Biochemist: The target is the pilus assembly protein PilZ from an unclassified Candidatus Omnitrophota, possibly just one domain of it: MAQERREFHRVPQQFEVQYRLAGQMAASWHPAVTLNLSAAGVRMATDESLENDASVELKLQLPNSPQPLVVHGRVIWSQLQASGVCEIGVAFVDQSPEQQLHLDTLVQFLRKNV

The starting design is a 70-residue minibinder: QSPPERYRDDEQLLAYLRRKRREEYRELQEALREAQEMLAASASEEDSRILKEKIAILKSQIAEISRAMQ

Computed backbone of the complex, before any changes:
């Protein structure tokens, strides 16, 4: 299914997201805002860069979910802008088929209703 | 409260992120104060041990947020 066509629907509306490096029990959650969200990944904006290939946890605050959705991701790219804004591309990883379907369903709803 | 349409103004986005960090910092400080009060009132060594571990985690989290706020 990984052709050069659209693979996943994208949601351009901005939502709150929190992130932290995976495996650090004492780590704090840090704020970010989604710029582009799909079932396969997220482009987010924050004020610090992350290393490529870093493993992260993301806590997504979506309006159609009463609880935050925690997903695991891997940093694909990070680009610091002159303003101090850093855009970060994160691919979701380690998703079960059920988790993938759940996220895809939420994204489809957001695309049509928000 | 949801974010506005888009943070095209990078200064507004950075201000929003700073505000969210300050909010998390204050929440962690309150949690630390509450845990310390519970430790001072604790009557058992098991409860004291658990509270000391929680306090250590909270202090580490506060230190991390403090560095990110600079």
């Amino acid at each position: 299914m990984a052709q050069e066509r659209r693979e996943f629907h994208r949601v351009p509306q901005q939502f709150e997201v929190q992130y932290r490096l995976a495996g650090q029990m004492a780590a704090s959650w840090h704020p970010a805002v989604t710029l582009n969200l799909s079932a396969a990944g997220v482009r987010m904006a924050t004020d610090e860069s992350l290393e490529n290939d870093a493993s992260v946890e993301l806590k997504l605050q979506l309006p159609n979910s009463p609880q935050p959705l925690v997903v695991h991701g891997r940093v694909i790219w990070s680009q610091l802008q002159a303003s101090g804004v850093c855009e970060i591309g994160v691919a979701f990883v380690d998703q079960s088929p059920e988790q993938q379907l759940h996220l895809d369903t939420l994204v489809q709803f957001l695309r049509k209703n928000v | 409260q949801s974010p506005p349409e888009r943070y095209r103004d990078d200064e507004q986005l950075l201000a929003y992120l700073r505000r969210k960090r300050r909010e998390e910092y204050r929440e962690l400080q309150e949690a630390l104060r509450e845990a310390q009060e519970m430790l001072a009132a604790s009557a058992s060594e098991e409860d004291s041990r658990i509270l000391k571990e929680k306090i250590a985690i909270l202090k580490s989290q506060i230190a991390e947020i403090s560095r990110a706020m600079q």

Where do they meet?

Structural biologist: The binder's first helix lies across the target's strands, with L13, L14 and L17 against a patch spanning target P31, A32, V33, T46, D47 and V85. Binder K20 and R21 form salt bridges with target E16 and D47. The second helix meets the target's A26–S28 loop, and the N-terminal loop touches target Q14. All structures and binding changes here come from a computational model, not from measurement. Each variant is compared with the template, the best design so far.

Biochemist: What does R6E+L14H+L28F+I65L do?

Structural biologist: It is predicted to bind far more weakly, with no reliable pose. In the template, binder R6 rests on target Q14 and L14 on target D47 and V85, while L28 and I65 hardly reach the target. A polar histidine may suit the valine poorly, but the substitutions can't be separated.

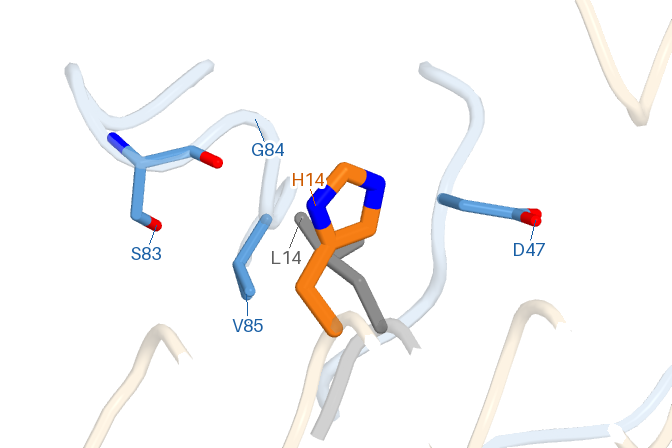
L14H beside target D47, S83, G84 and V85, with the old side chain gray, the new one orange and target residues blue. Only one of the repeated predictions is pictured each time, with dashes for its possible hydrogen bonds; the discussion ignores those that don't recur across predictions.

Biochemist: And L14D+E64H?

Structural biologist: Predicted binding is much weaker, and the placement is uncertain. Aspartate at binder 14 would put a negative charge beside target D47. Histidine replaces a glutamate that hydrogen-bonds to target H30 and the S28 backbone. Either could be costly.

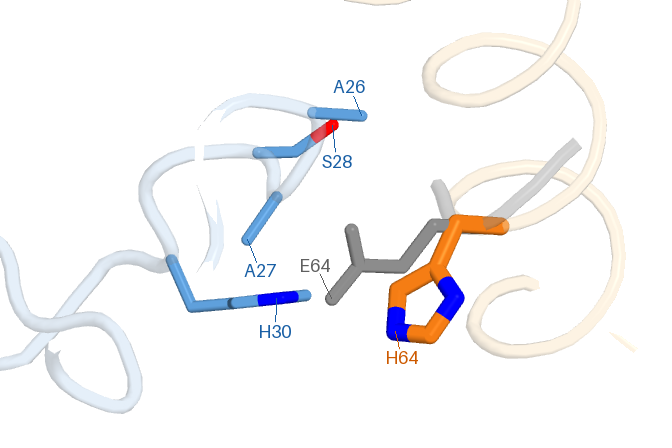
E64H, laid onto the template's pose, near target A26, A27, S28 and H30.

Biochemist: What about L17Q+R21Q?

Structural biologist: That is expected to hurt badly, and no convincing complex emerges. Binder L17 sits against target P31, A32, T46 and D47, while R21 bonds to target H30 and D47. The glutamines remove both a central hydrophobic side chain and a complementary charge, which may explain it.

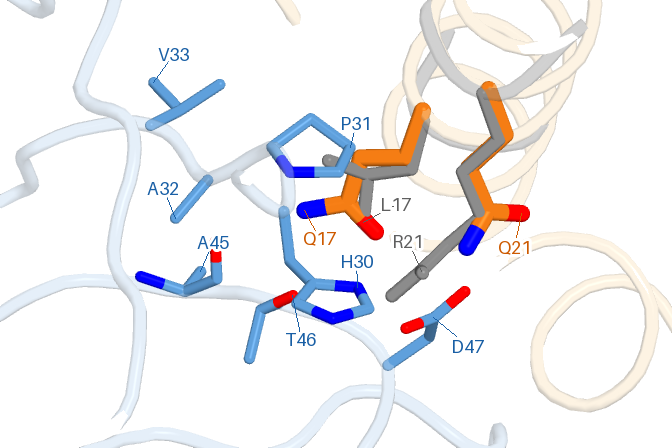
L17Q+R21Q, laid onto the template's pose, with target H30–V33 and A45–D47.

Biochemist: How does R6A+L13R+L14N+R21M fare?

Structural biologist: It is predicted to be strongly deleterious, without a trustworthy pose. The binder's leucines covering target V33 and V85 become polar, methionine cannot form a salt bridge with target D47, and alanine offers target Q14 less surface. The blame could lie with any of them.

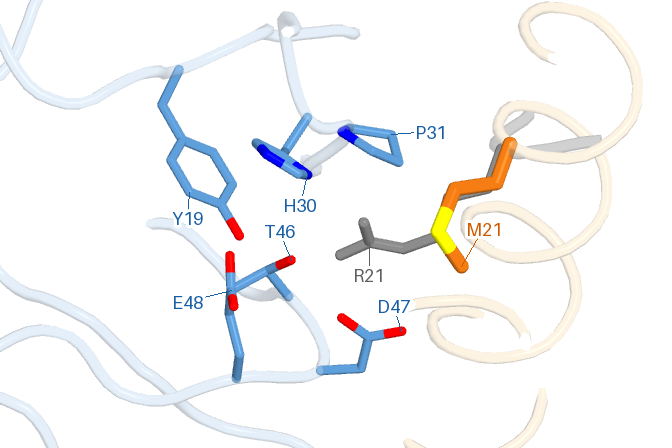
R21M, laid onto the template's pose, with target Y19, H30, P31 and T46–E48.

Biochemist: And P3E+E5L+D10S+A68K?

Structural biologist: That is predicted to be neutral, so the template stays. Binder S10 loses the aspartate's hydrogen bond to target S83, while K68 gains one to target H30 and a salt bridge with target E48. The new E3 and L5 only graze the surface. Gains and losses may cancel.

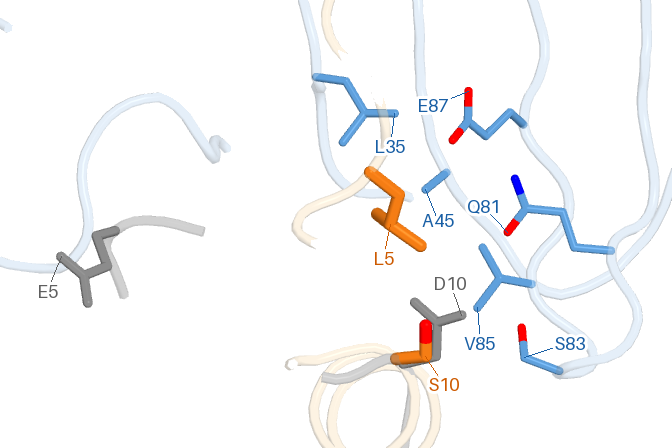
D10S and E5L near target L35, A45, Q81, S83, V85 and E87.

Biochemist: What happens with R21L+I65V?

Structural biologist: It is predicted to weaken binding greatly, leaving the pose in doubt. Binder I65 only skims target S28–H30, so I suspect R21L more: leucine could still cover target P31, but cannot bond to H30 or pair with D47.

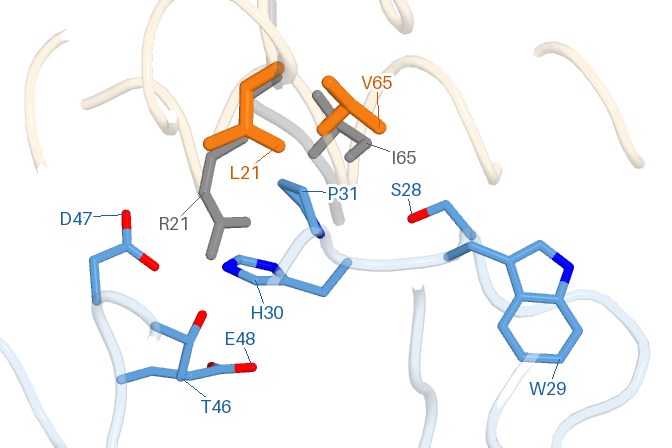
R21L and I65V with target S28–P31 and T46–E48.

Biochemist: And L14S+Y16Q+Q61R+E64D?

Structural biologist: Predicted binding is far weaker, with no dependable pose. The first helix gives up the leucine on target V85 and the aromatic ring on target V33. On the second, binder Q61 and E64 both hydrogen-bond with target S28, and a longer arginine and shorter aspartate may not fit there.

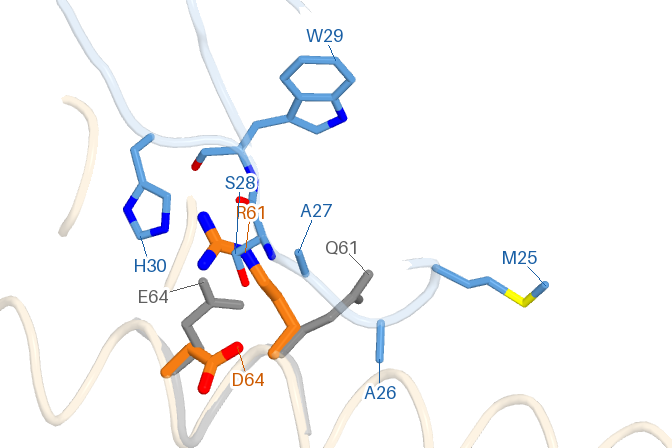
Q61R and E64D, laid onto the template's pose, beside target M25–H30.

Biochemist: What does L17I do alone?

Structural biologist: It is expected to help, and becomes the template. Isoleucine keeps the leucine's contacts with target P31, A32 and T46, though not D47. Binder L13 moves from target V33 to A45, and Y7 loses its hold on V33 and its backbone bond to target Q14. The contacts don't explain the gain; perhaps the β-branched shape fits this patch better.

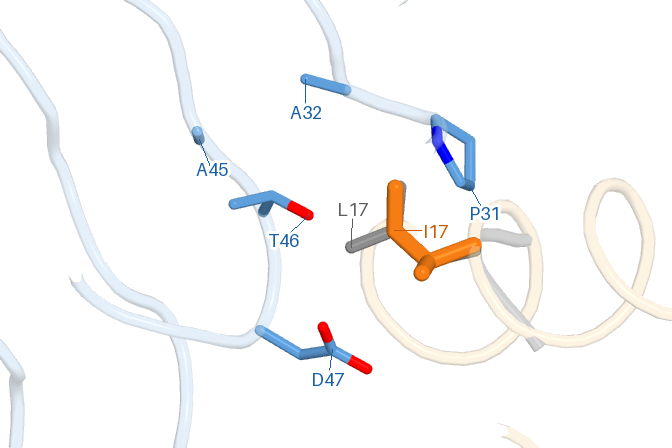
L17I against target P31, A32 and A45–D47.

Biochemist: How about Y16H+E24I?

Structural biologist: This variant is predicted to bind more tightly, and both substitutions carry forward. Binder H16 keeps the hydrogen bond to target E16 without the tyrosine's packing, and I24 lightly touches target Q18, S28, W29 and P31. The pose shifts, bringing binder Q61 and E64 against target A27. That repositioning may matter more than either side chain's own contacts.

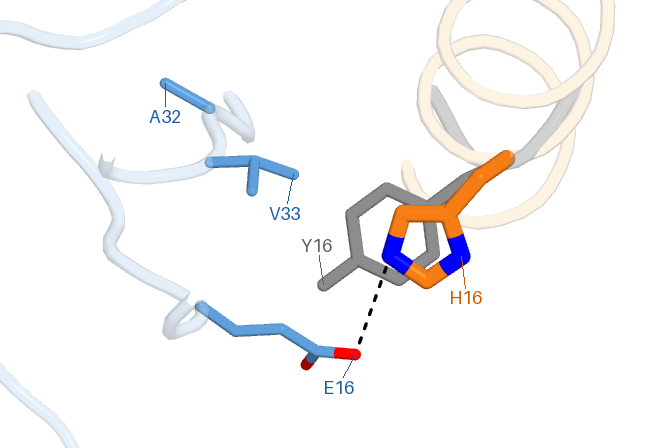
Y16H beside target E16, A32 and V33.

Biochemist: And P4F+E5V+Y7A+E64Q?

Structural biologist: Predicted binding is stronger, making this the template. Binder positions 4 and 5 previously had no lasting contact. Now F4 lies against target Q13, F15 and L110, and V5 against target Q14, E16 and V33. Binder V5 and P3 pair backbone to backbone with target Q14 and E16, much like an added strand. Binder A7 trades the tyrosine's contact with target S83 for a backbone bond to Q14.

On the second helix, Q64 hydrogen-bonds to the target backbone at A26 as well as S28, plausibly because an amide can donate where a carboxylate cannot. No one substitution can take the credit.

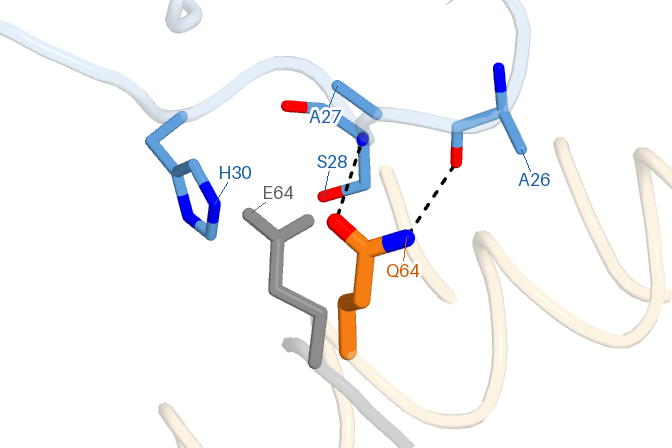
E64Q with target A26, A27, S28 and H30.

Biochemist: What about S2I+L28Y?

Structural biologist: The pair is predicted to strengthen binding, and joins the template. Binder S2 only brushed target E16, whereas I2 settles among the hydrophobic target residues F15, L62, P63, F109 and L110. Binder L28 had no consistent contact, but Y28 rests on target S28 and hydrogen-bonds to the W29 backbone. Either could contribute.

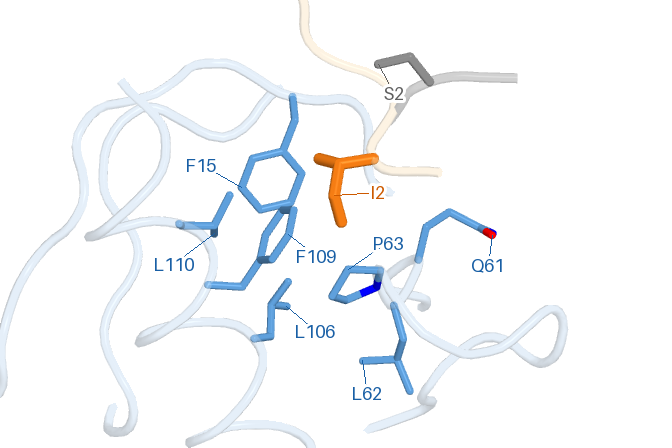
S2I, with the old binder laid onto the new pose, among target F15, Q61–P63, L106, F109 and L110.

Biochemist: And Q1S+I2S+E46L+I65V?

Structural biologist: It is predicted to be neutral, and the template stands. Serine at binder 2 abandons the hydrophobic cluster, though P3 and F4 pick up target P63 and F15. Binder S1 and L46 make no lasting contact, and V65 eases off target S28. So I2 seems dispensable, perhaps because its neighbors compensate, which hints that Y28 matters more in the previous pair.

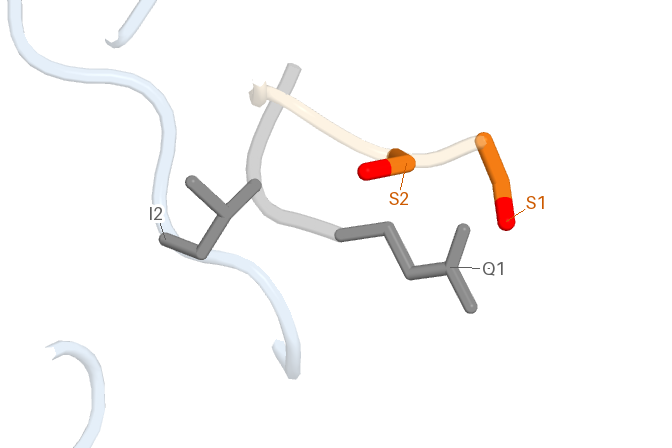
I2S and Q1S, with the old binder laid onto the new pose and no target residue close enough to draw.

Biochemist: What does K20M do?

Structural biologist: Predicted binding is about the same, so the lysine stays. Methionine lies against target E16 and P31 just as lysine does, but without the salt bridge to E16. The long aliphatic stem may count for more here than the charge.

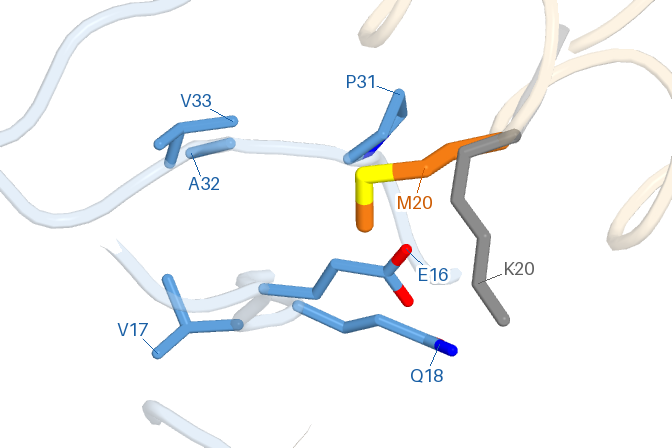
K20M with target E16–Q18 and P31–V33.

Biochemist: And R6T+I24A?

Structural biologist: That is expected to hurt. Binder position 6 only grazes target Q14 with either residue, but alanine at 24 loses the isoleucine's packing on target Q18 and P31. Binder I17 also slides from target P31 and A32 toward V33 and A45. The lost bulk at 24 is the likelier cause.

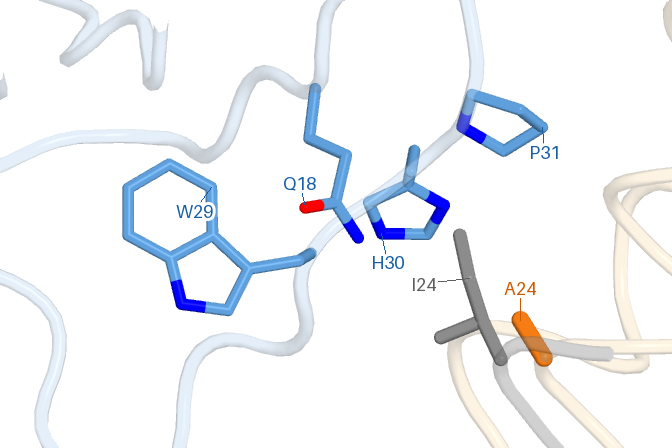
I24A near target Q18 and W29–P31.

Biochemist: How does Q1S+P3R fare?

Structural biologist: It is predicted to be neutral and isn't kept. Binder position 1 stays at the fringe. Arginine at 3 loses the proline's contact with target Q61 but keeps the backbone bond to target E16, which suggests that the main chain does the work there.

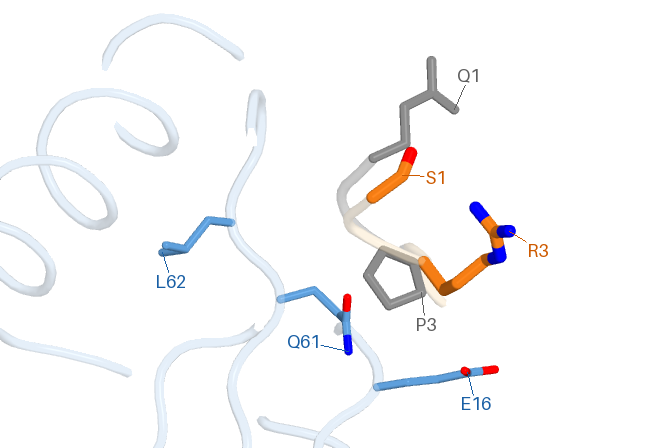
P3R and Q1S near target E16, Q61 and L62.

Biochemist: And V5P+D10E+I17V+R21L?

Structural biologist: This is predicted to bind much more weakly, and no pose is convincing. Proline at binder 5 has no backbone NH, which could disrupt pairing with target Q14. Glutamate lengthens the side chain bonded to target S83, valine shrinks the one on target P31 and A32, and leucine removes the charge facing target D47. Any might contribute.

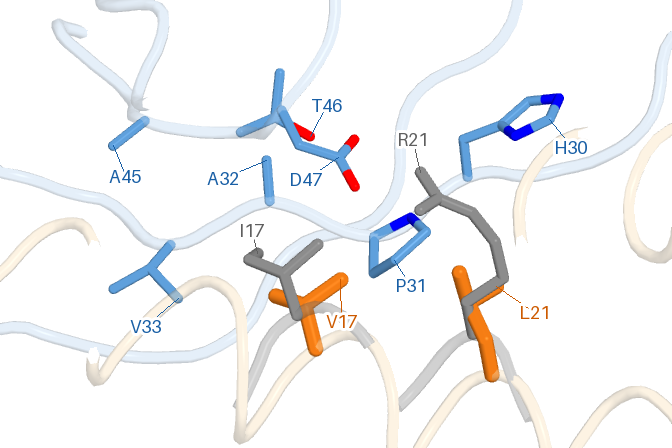
I17V and R21L, laid onto the template's pose, with target H30–V33 and A45–D47.

Biochemist: What about Q1S+P3Y+L14K+I24W?

Structural biologist: It is predicted to be highly deleterious. Binder S1 stays peripheral, Y3 keeps the backbone bond to target E16, and W24 touches more than isoleucine does, adding target W29 and H30. Binder K14 bonds to the target's S83 backbone and still meets V85, but leaves D47 and G84, while L13 loses target A45 and V85. I suspect the disturbed leucine patch, though the tryptophan may also be too bulky.

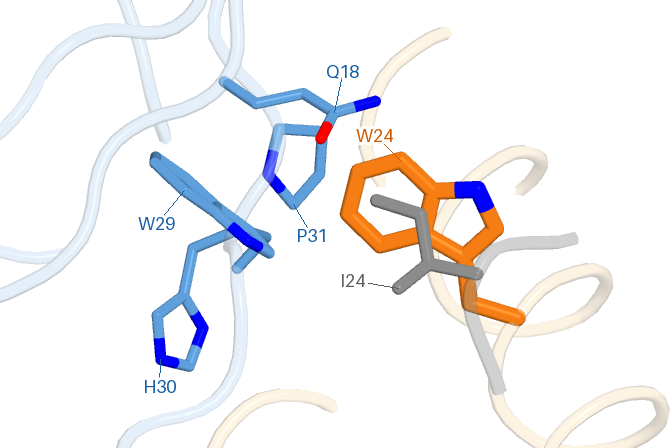
I24W against target Q18 and W29–P31.

Biochemist: And E53Q+I65V?

Structural biologist: No change in binding is predicted, and the template remains. Binder Q53 just brushes target M25, where the glutamate had no lasting contact, and V65 sits more loosely on target S28 than isoleucine. Both positions look peripheral.

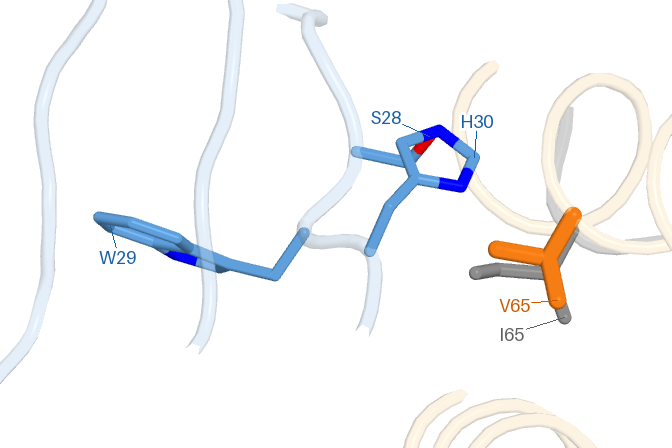
I65V beside target S28, W29 and H30.

Biochemist: What does D10G+L13K+Y28K+Q64E do?

Structural biologist: It is expected to hurt severely, with no credible pose. Glycine removes the side chain bonded to target S83 and may loosen the helix. Lysines replace the leucine on target A45 and V85 and the tyrosine on target S28 and W29, while glutamate gives up the amide facing the target's loop backbone. Their separate effects are unknown.

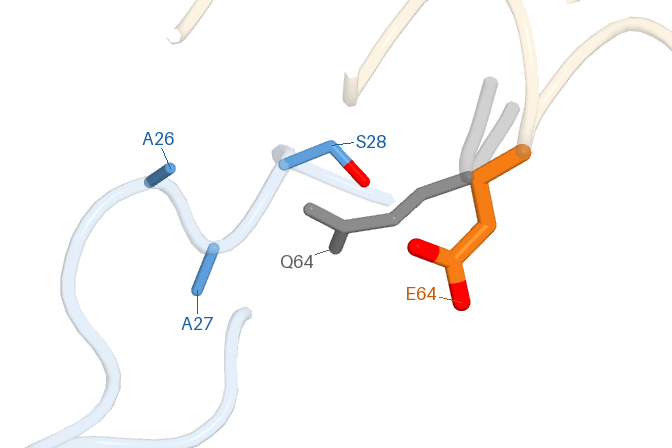
Q64E, laid onto the template's pose, with target A26, A27 and S28.

Biochemist: Which design comes out best overall?

Structural biologist: The one carrying S2I+P4F+E5V+Y7A+Y16H+L17I+E24I+L28Y+E64Q. It is predicted to bind far more tightly than the starting design, and its modelled interface is confident. Its sequence is: QIPFVRARDDEQLLAHIRRKRREIYREYQEALREAQEMLAASASEEDSRILKEKIAILKSQIAQISRAMQ

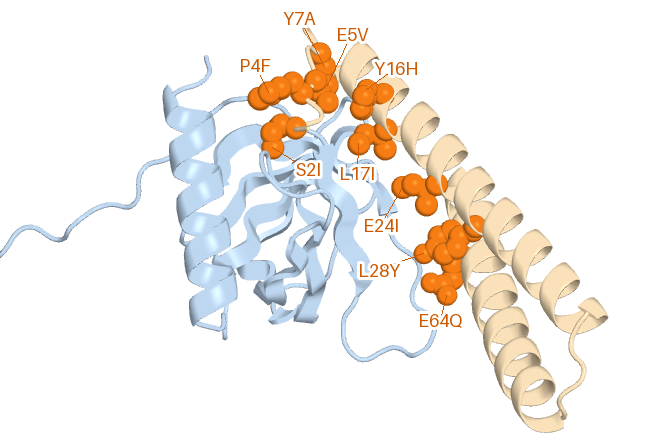
The whole final complex, with the target pale blue, the binder pale orange and side chains that differ from the start as orange spheres.

Biochemist: So what does this target want from a binder?

Structural biologist: The predictions favor a hydrophobic face on the first helix: leucines at binder 13 and 14 over target A45 and V85, isoleucine at 17 on target P31, A32 and T46, and a medium-sized side chain such as isoleucine at 24 on target Q18 and P31. Beside these, they favor R21 paired with target D47, and histidine at 16 bonded to target E16.

They also favor an N-terminal loop that pairs its backbone with target Q14 and E16, with hydrophobic residues at binder 4 and 5. Binder Y28 and Q64 supply hydrogen bonds to the target backbone between A26 and W29. Binder positions 1, 2, 3, 20, 53 and 65 look more tolerant.

Avoid polar or charged residues at binder 13, 14 and 17, and avoid replacing R21, since every such variant is predicted to bind far more weakly. Proline at 5 and alanine at 24 also look risky. All of these come in combinations, so the pattern is firmer than the case against any single substitution.